The target is a bacterial transposase IS200-like domain-containing protein.

Target sequence: MTLKAFSPIPSWLPPFSTVPRGQLITLYACSGKAPFGTVATDEDQLVWQPSPSGKAVTKALDLMKEYNKIAVVEGFRIMPDRIQIFIRYRKYHKRLPEWFIRRLKNFLAGYITGGKLPSSPIWKKGAHTQLVYGDMARQAVVESLHDELHHWKYKGGP

Starting binder: GLTLLDAILIGKWIAPIYAYEEAEKTGEEVKLQKMEVFDKEDYFEVKLVLQNDSGKEFKYQFNLPK

Co-folded model of the target and the binder:
Amino acid sequence: MTLKAFSPIPSWLPPFSTVPRGQLITLYACSGKAPFGTVATDEDQLVWQPSPSGKAVTKALDLMKEYNKIAVVEGFRIMPDRIQIFIRYRKYHKRLPEWFIRRLKNFLAGYITGGKLPSSPIWKKGAHTQLVYGDMARQAVVESLHDELHHWKYKGGP
Amino acid sequence: GLTLLDAILIGKWIAPIYAYEEAEKTGEEVKLQKMEVFDKEDYFEVKLVLQNDSGKEFKYQFNLPK
Repeated sequence: MTLKAFSPIPSWLPPFSTVPRGQLITLYACSGKAPFGTVATDEDQLVWQPSPSGKAVTKALDLMKEYNKIAVVEGFRIMPDRIQIFIRYRKYHKRLPEWFIRRLKNFLAGYITGGKLPSSPIWKKGAHTQLVYGDMARQAVVESLHDELHHWKYKGGP
Repeated sequence: GLTLLDAILIGKWIAPIYAYEEAEKTGEEVKLQKMEVFDKEDYFEVKLVLQNDSGKEFKYQFNLPK
């Protein structure tokens, strides 16, 4: 009797995952507006000077980190005309981002308006999104969000 | 500390999340039926009533320390 051991198929094959590690979401203020603050130069450094709306959005995002069960907010940055947020959905579904972004826009708008209905739209329709795969890419994105809050120019974008 | 506006806006944020989670479990849409915010001495008490299309209610309550 000849016994031959069959090697199991390696668990790493196929290694591909279609589930992203996270998603970078950019929300834009309505065209031609920069409601979240200004960028000033102080001794050769760019300093973000938040507006009241910029301060409101910062507070809202900090509070959302504590009360968000759908997604983990892993970092964010606020620019005069846009907000970037890096999210890891706890249980990813392809329809969840559209639902989440709509709720996020409403939540931030509530802080901007002090709970009142806005007289004009706050956000451009839609959002820019970018899927991020792997822990190294995630780490790079999160680090860039934290590092860039203190050193960026408004001229020509972020 | 938290203000009454904070409690209202946080409640409005949390309610759709609970509704999404309940809808995920049953496949039926769930909507916020009622939200009440009570201003207590050291916290805000938030009470939510969600309801699905079949009329089943889902009640949630949480406190937000001031």

All structures and outcomes here come from computed predictions, and none from measurement.

## L5F + I10L

In the binder's first helix, L5 touches target G114 and I10 rests against target Y67. The double mutant is level with the start in the prediction, so neither swap is kept. F5 adds target Y111 and G115, and L10 adds target L63 and F107, but the wider contact brings no net benefit.

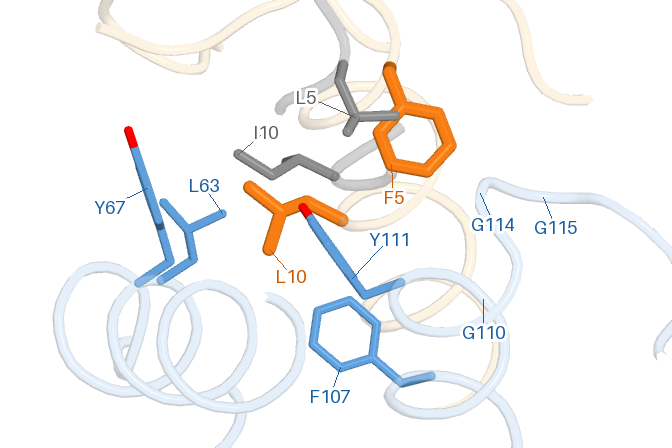
L5F + I10L near target L63, Y67, F107, Y111 and G114, with old side chains gray, new ones orange and target residues blue. In every panel, a dashed line is a polar contact in that particular model; the description keeps to bonds found in a majority of the models.

## D6Y

Binder D6 forms a salt bridge with target K59 and a hydrogen bond to target Y111. With tyrosine here, the design is a far poorer predicted binder and cannot be placed reliably on the target. Losing the charge pair is a likely cause, and the bulky ring may also fit badly.

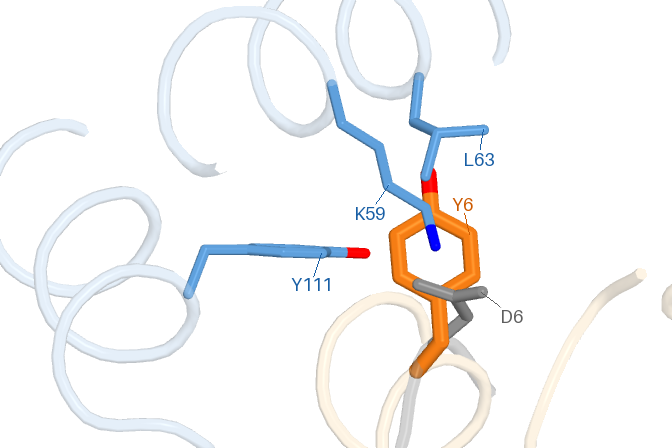
D6Y laid onto the earlier design's pose, beside target K59, L63 and Y111.

## W13F

Binder W13 sits among target M64, Y67, N68, F100, R103 and F107, and hydrogen bonds to the Y67 backbone. Phenylalanine performs about equally in silico, and W13 stays. The smaller ring loses Y67 and the hydrogen bond but keeps the other neighbours, while binder Y20 loses target I70. Aromatic packing probably matters more here than the hydrogen bond.

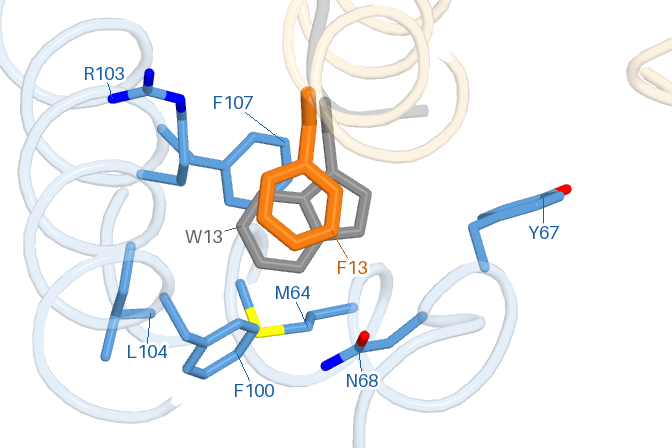
W13F among target M64, Y67, N68, F100, R103 and F107.

## I17K

One helical turn further along, binder I17 lies against target I70. The lysine mutant comes out behind in the prediction. Its placement is too uncertain to read contacts from, but a positive charge may be unwelcome so close to target K69.

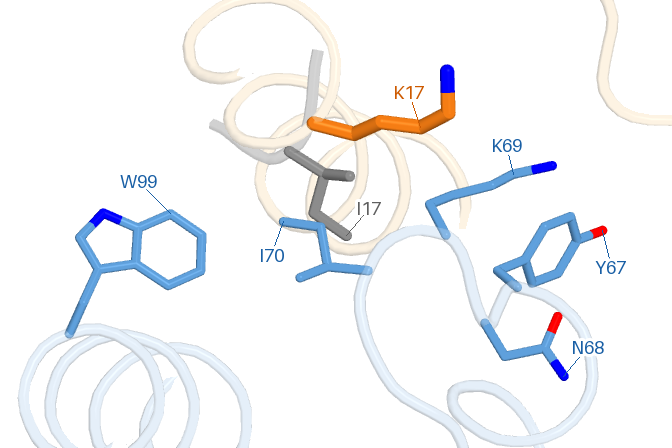
I17K near target K69, I70 and W99.

## I14M

Binder I14 leans on target Y67. The methionine mutant is a better predicted binder and becomes the best design so far. M14 keeps Y67 and also reaches target K69, plausibly because a longer, unbranched side chain can lie along both the ring and the lysine's hydrocarbon stem.

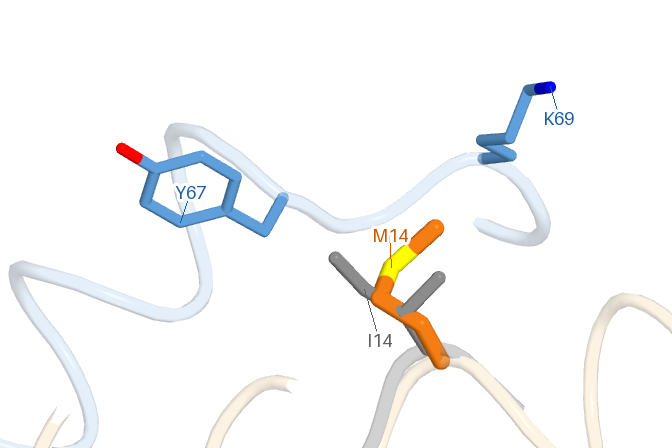
I14M beside target Y67 and K69.

## L5Q + P16D

Binder L5 contacts target G114, while P16, within the helix, meets target W99 and R103. The mutant ties with the I14M design in the prediction and is not carried forward. Both new residues keep those neighbours, D16 gains a salt bridge with R103, and binder W13 picks up packing against target Y67. The swaps could each be neutral or could offset one another.

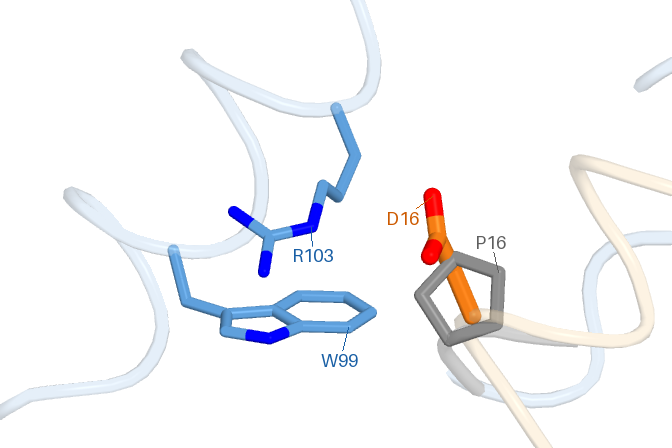
P16D beside target W99 and R103.

## I17V + Y20Q

Binder I17 touches target I70. Binder Y20 covers target I70, H93, L96 and W99, with a hydrogen bond to H93. This pair underperforms the best design so far in silico. V17 still reaches I70, but Q20 leaves the patch and only grazes target F6. Loss of the ring looks like the main cost, though the swaps are not separated.

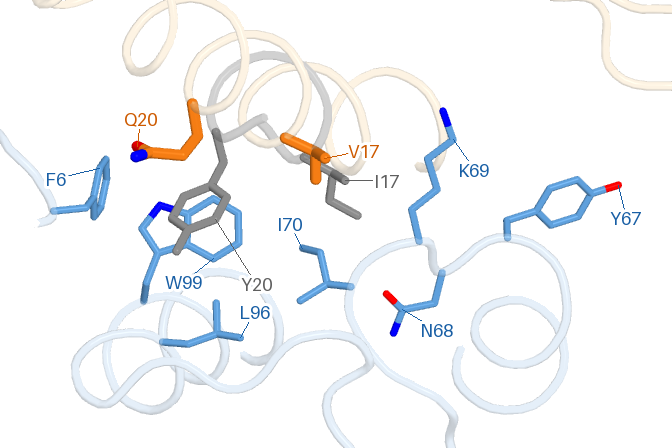
I17V + Y20Q with target F6, I70, L96 and W99.

## L5S

This swap puts a small polar residue where binder L5 meets target G114. The mutant comes out far behind in the prediction, with no dependable binding arrangement. Phenylalanine and glutamine are tolerated here in double mutants, so serine may simply be too short to reach the target's glycine loop. It also tends to favor helices less.

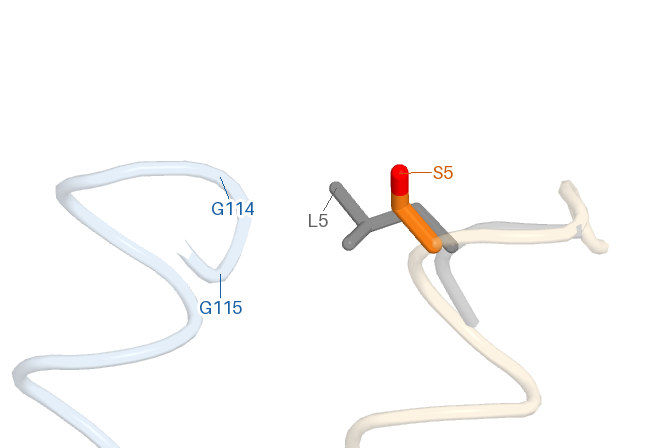
L5S near target G114 and G115.

## L2W + L64W

Binder L2, in the opening loop, touches target L63, and binder L64, on the third strand, touches target Y67. Two tryptophans make a much poorer predicted binder, whose position on the target is uncertain. One or both rings may be too large for the space the leucines fill.

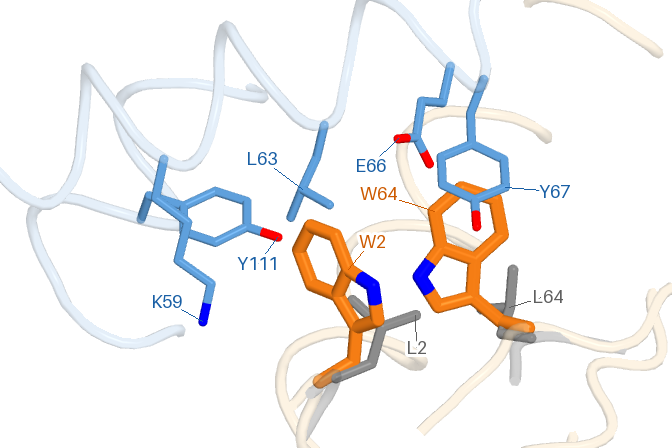
L2W + L64W laid onto the earlier design's pose, near target K59, L63, E66 and Y67.

## I17D + Y20F

Binder I17 rests on target I70, and Y20 spans target I70, H93, L96 and W99, hydrogen bonding to H93. The mutant outperforms the I14M design in silico, and both swaps join the best design so far.

D17 contacts target K69 and I70, and F20 keeps the whole patch without the hydrogen bond. Elsewhere, binder L9 gains target F107 and binder E21 gains target K69, while W13 loses target N68. An acid probably suits the lysine's neighbourhood, and the tyrosine hydroxyl seems dispensable, but neither swap can take the credit alone.

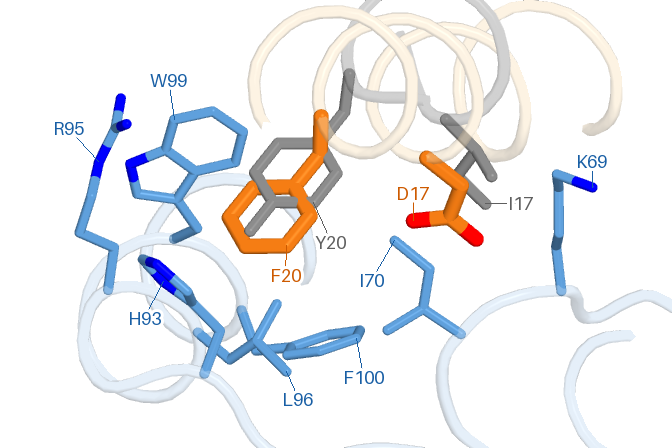
I17D + Y20F against target K69, I70, H93, L96 and W99.

## L9M + F20M

Binder L9 nestles against target F107, G110 and Y111, and F20 covers target I70, H93, L96 and W99. Two methionines leave the prediction essentially unchanged and are not adopted. M9 preserves leucine's contacts, while M20 holds only W99. Among other shifts, binder D6 gains target L63, and W13 regains target N68 but loses its hydrogen bond to Y67. The contacts do not clearly explain why thinner packing at position 20 is tolerated.

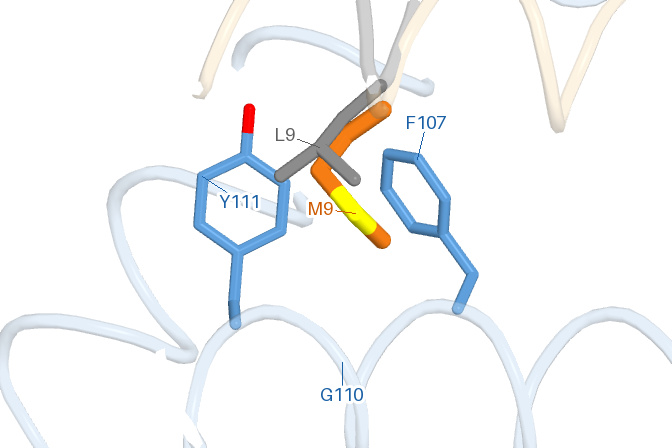
L9M against target F107, G110 and Y111.

## P16V + F20L

In the best design so far, P16 touches target R103 and F20 lies across target I70, H93, L96 and W99. This mutant is a poorer predicted binder. V16 adds W99, but L20 loses H93 and L96. Binder E21 also loses its salt bridge to target K69, and W13's hydrogen bond moves from target Y67 to N68. Since the M20 mutant sheds more of the patch at no net cost, valine or these wider rearrangements may be responsible.

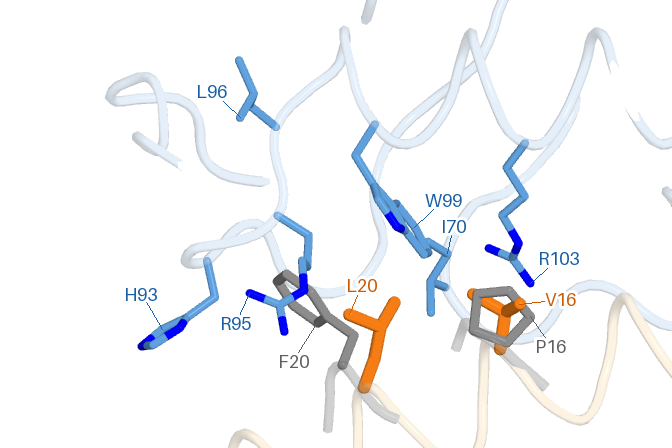
P16V + F20L near target I70, H93, L96, W99 and R103.

## L2M + D6L

Binder L2 contacts target L63, and D6 bonds with target K59 and Y111. The mutant underperforms in silico. The binder shifts on the target, M2 finds no lasting partner, and L6 touches Y111 with neither polar bond. The missing carboxylate is a plausible cause, although the swap at position 2 may contribute.

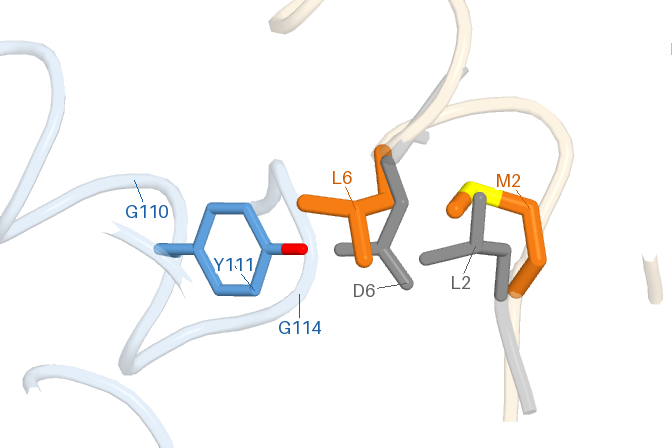
L2M + D6L near target G110, Y111 and G114, with the old binder laid onto the new pose.

## L9A

Binder L9 fills the space beside target F107, G110 and Y111. Alanine puts the design far behind in the prediction. A9 reaches only Y111, while binder L5 loses target G114 and F20 loses target W99. Glycine leaves a hollow in the target helix, and filling it with a sizeable hydrophobic side chain probably helps seat the whole binder helix.

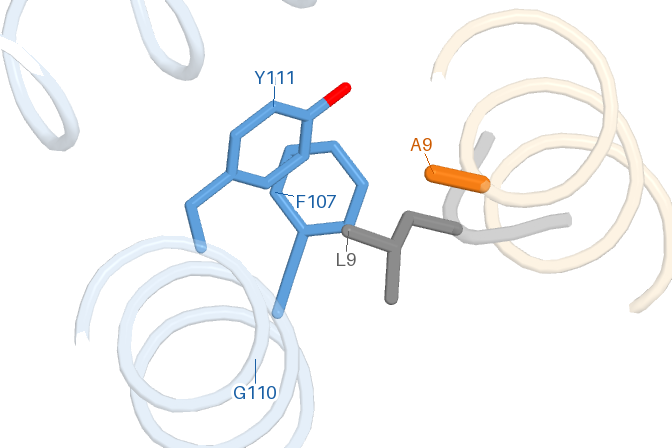
L9A beside target F107, G110 and Y111.

## P16D + T26D

Binder P16 lies against target R103, whereas T26, further along the helix, has no consistent target contact. The mutant comes out ahead in the prediction and becomes the best design so far. D16 forms a salt bridge with R103, D26 stays off the interface, and binder F20 gains target R95. The bridge is an appealing explanation, but it also forms in L5Q + P16D without a net gain. D26 might help through longer-range attraction to this basic surface.

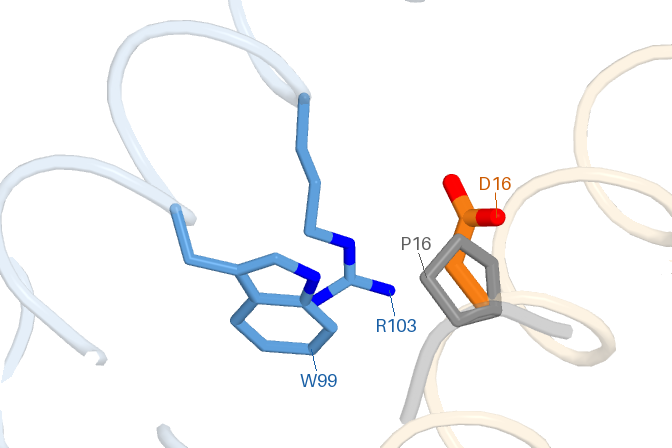
P16D with target W99 and R103.

## D6I

Binder D6 pairs with target K59 and both touches and hydrogen bonds to target Y111. The isoleucine mutant underperforms by a wide margin in silico. I6 retains only the Y111 packing. Binder F20 also loses target R95, while E24 gains a hydrogen bond to target H93. Together with the tyrosine and leucine mutants, this suggests that hydrophobic contact cannot replace aspartate's polar bonds.

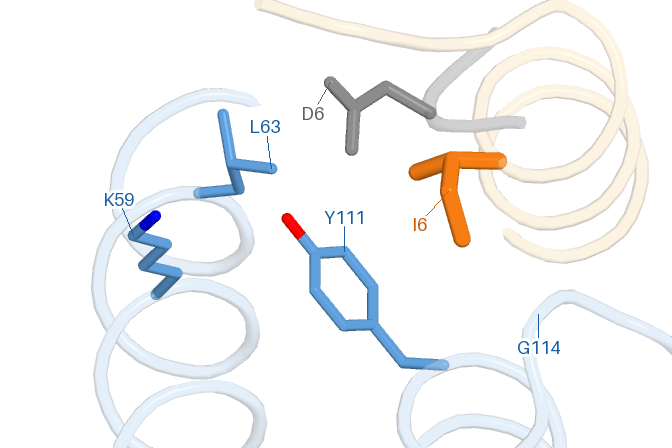
D6I near target K59, L63 and Y111.

## The overall best design

The best design carries I14M + P16D + I17D + Y20F + T26D. It is a far better predicted binder than the start, with a confidently modelled interface.

Final sequence: GLTLLDAILIGKWMADDYAFEEAEKDGEEVKLQKMEVFDKEDYFEVKLVLQNDSGKEFKYQFNLPK

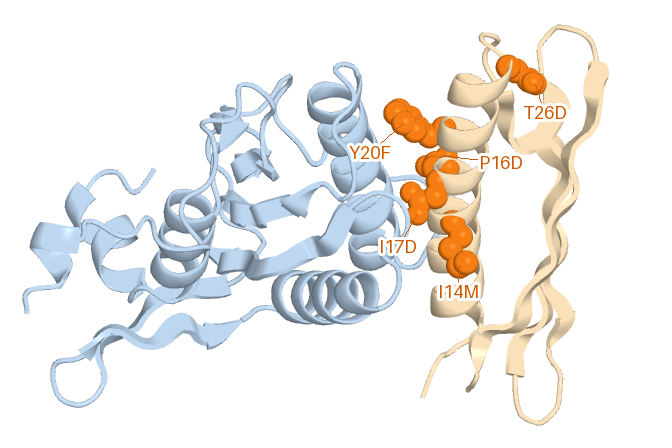
The final complex, with the target pale blue, the binder pale orange and side chains that differ from the start as orange spheres.

## What this target wants

The predictions favor a binder helix with a hydrophobic face and well-placed acids. Binder position 6 wants aspartate for target K59 and Y111, and position 9 wants leucine or methionine over target G110. An aromatic at 13 fills the site around target M64, F100 and F107, and methionine is preferred to isoleucine at 14, beside target Y67. Phenylalanine at 20 covers target H93, R95, L96 and W99, though methionine is tolerated in one pairing.

Acids complement the target's basic residues: in the final model, binder D16 and D17 pair with target R103, E21 with target K69, and E24 with target R95.

The predictions disfavor replacing binder D6, shrinking L5 to serine or L9 to alanine, and putting lysine at 17. Tryptophans at 2 and 64, valine at 16, and glutamine or leucine at 20 also look risky, though that evidence comes only from paired swaps.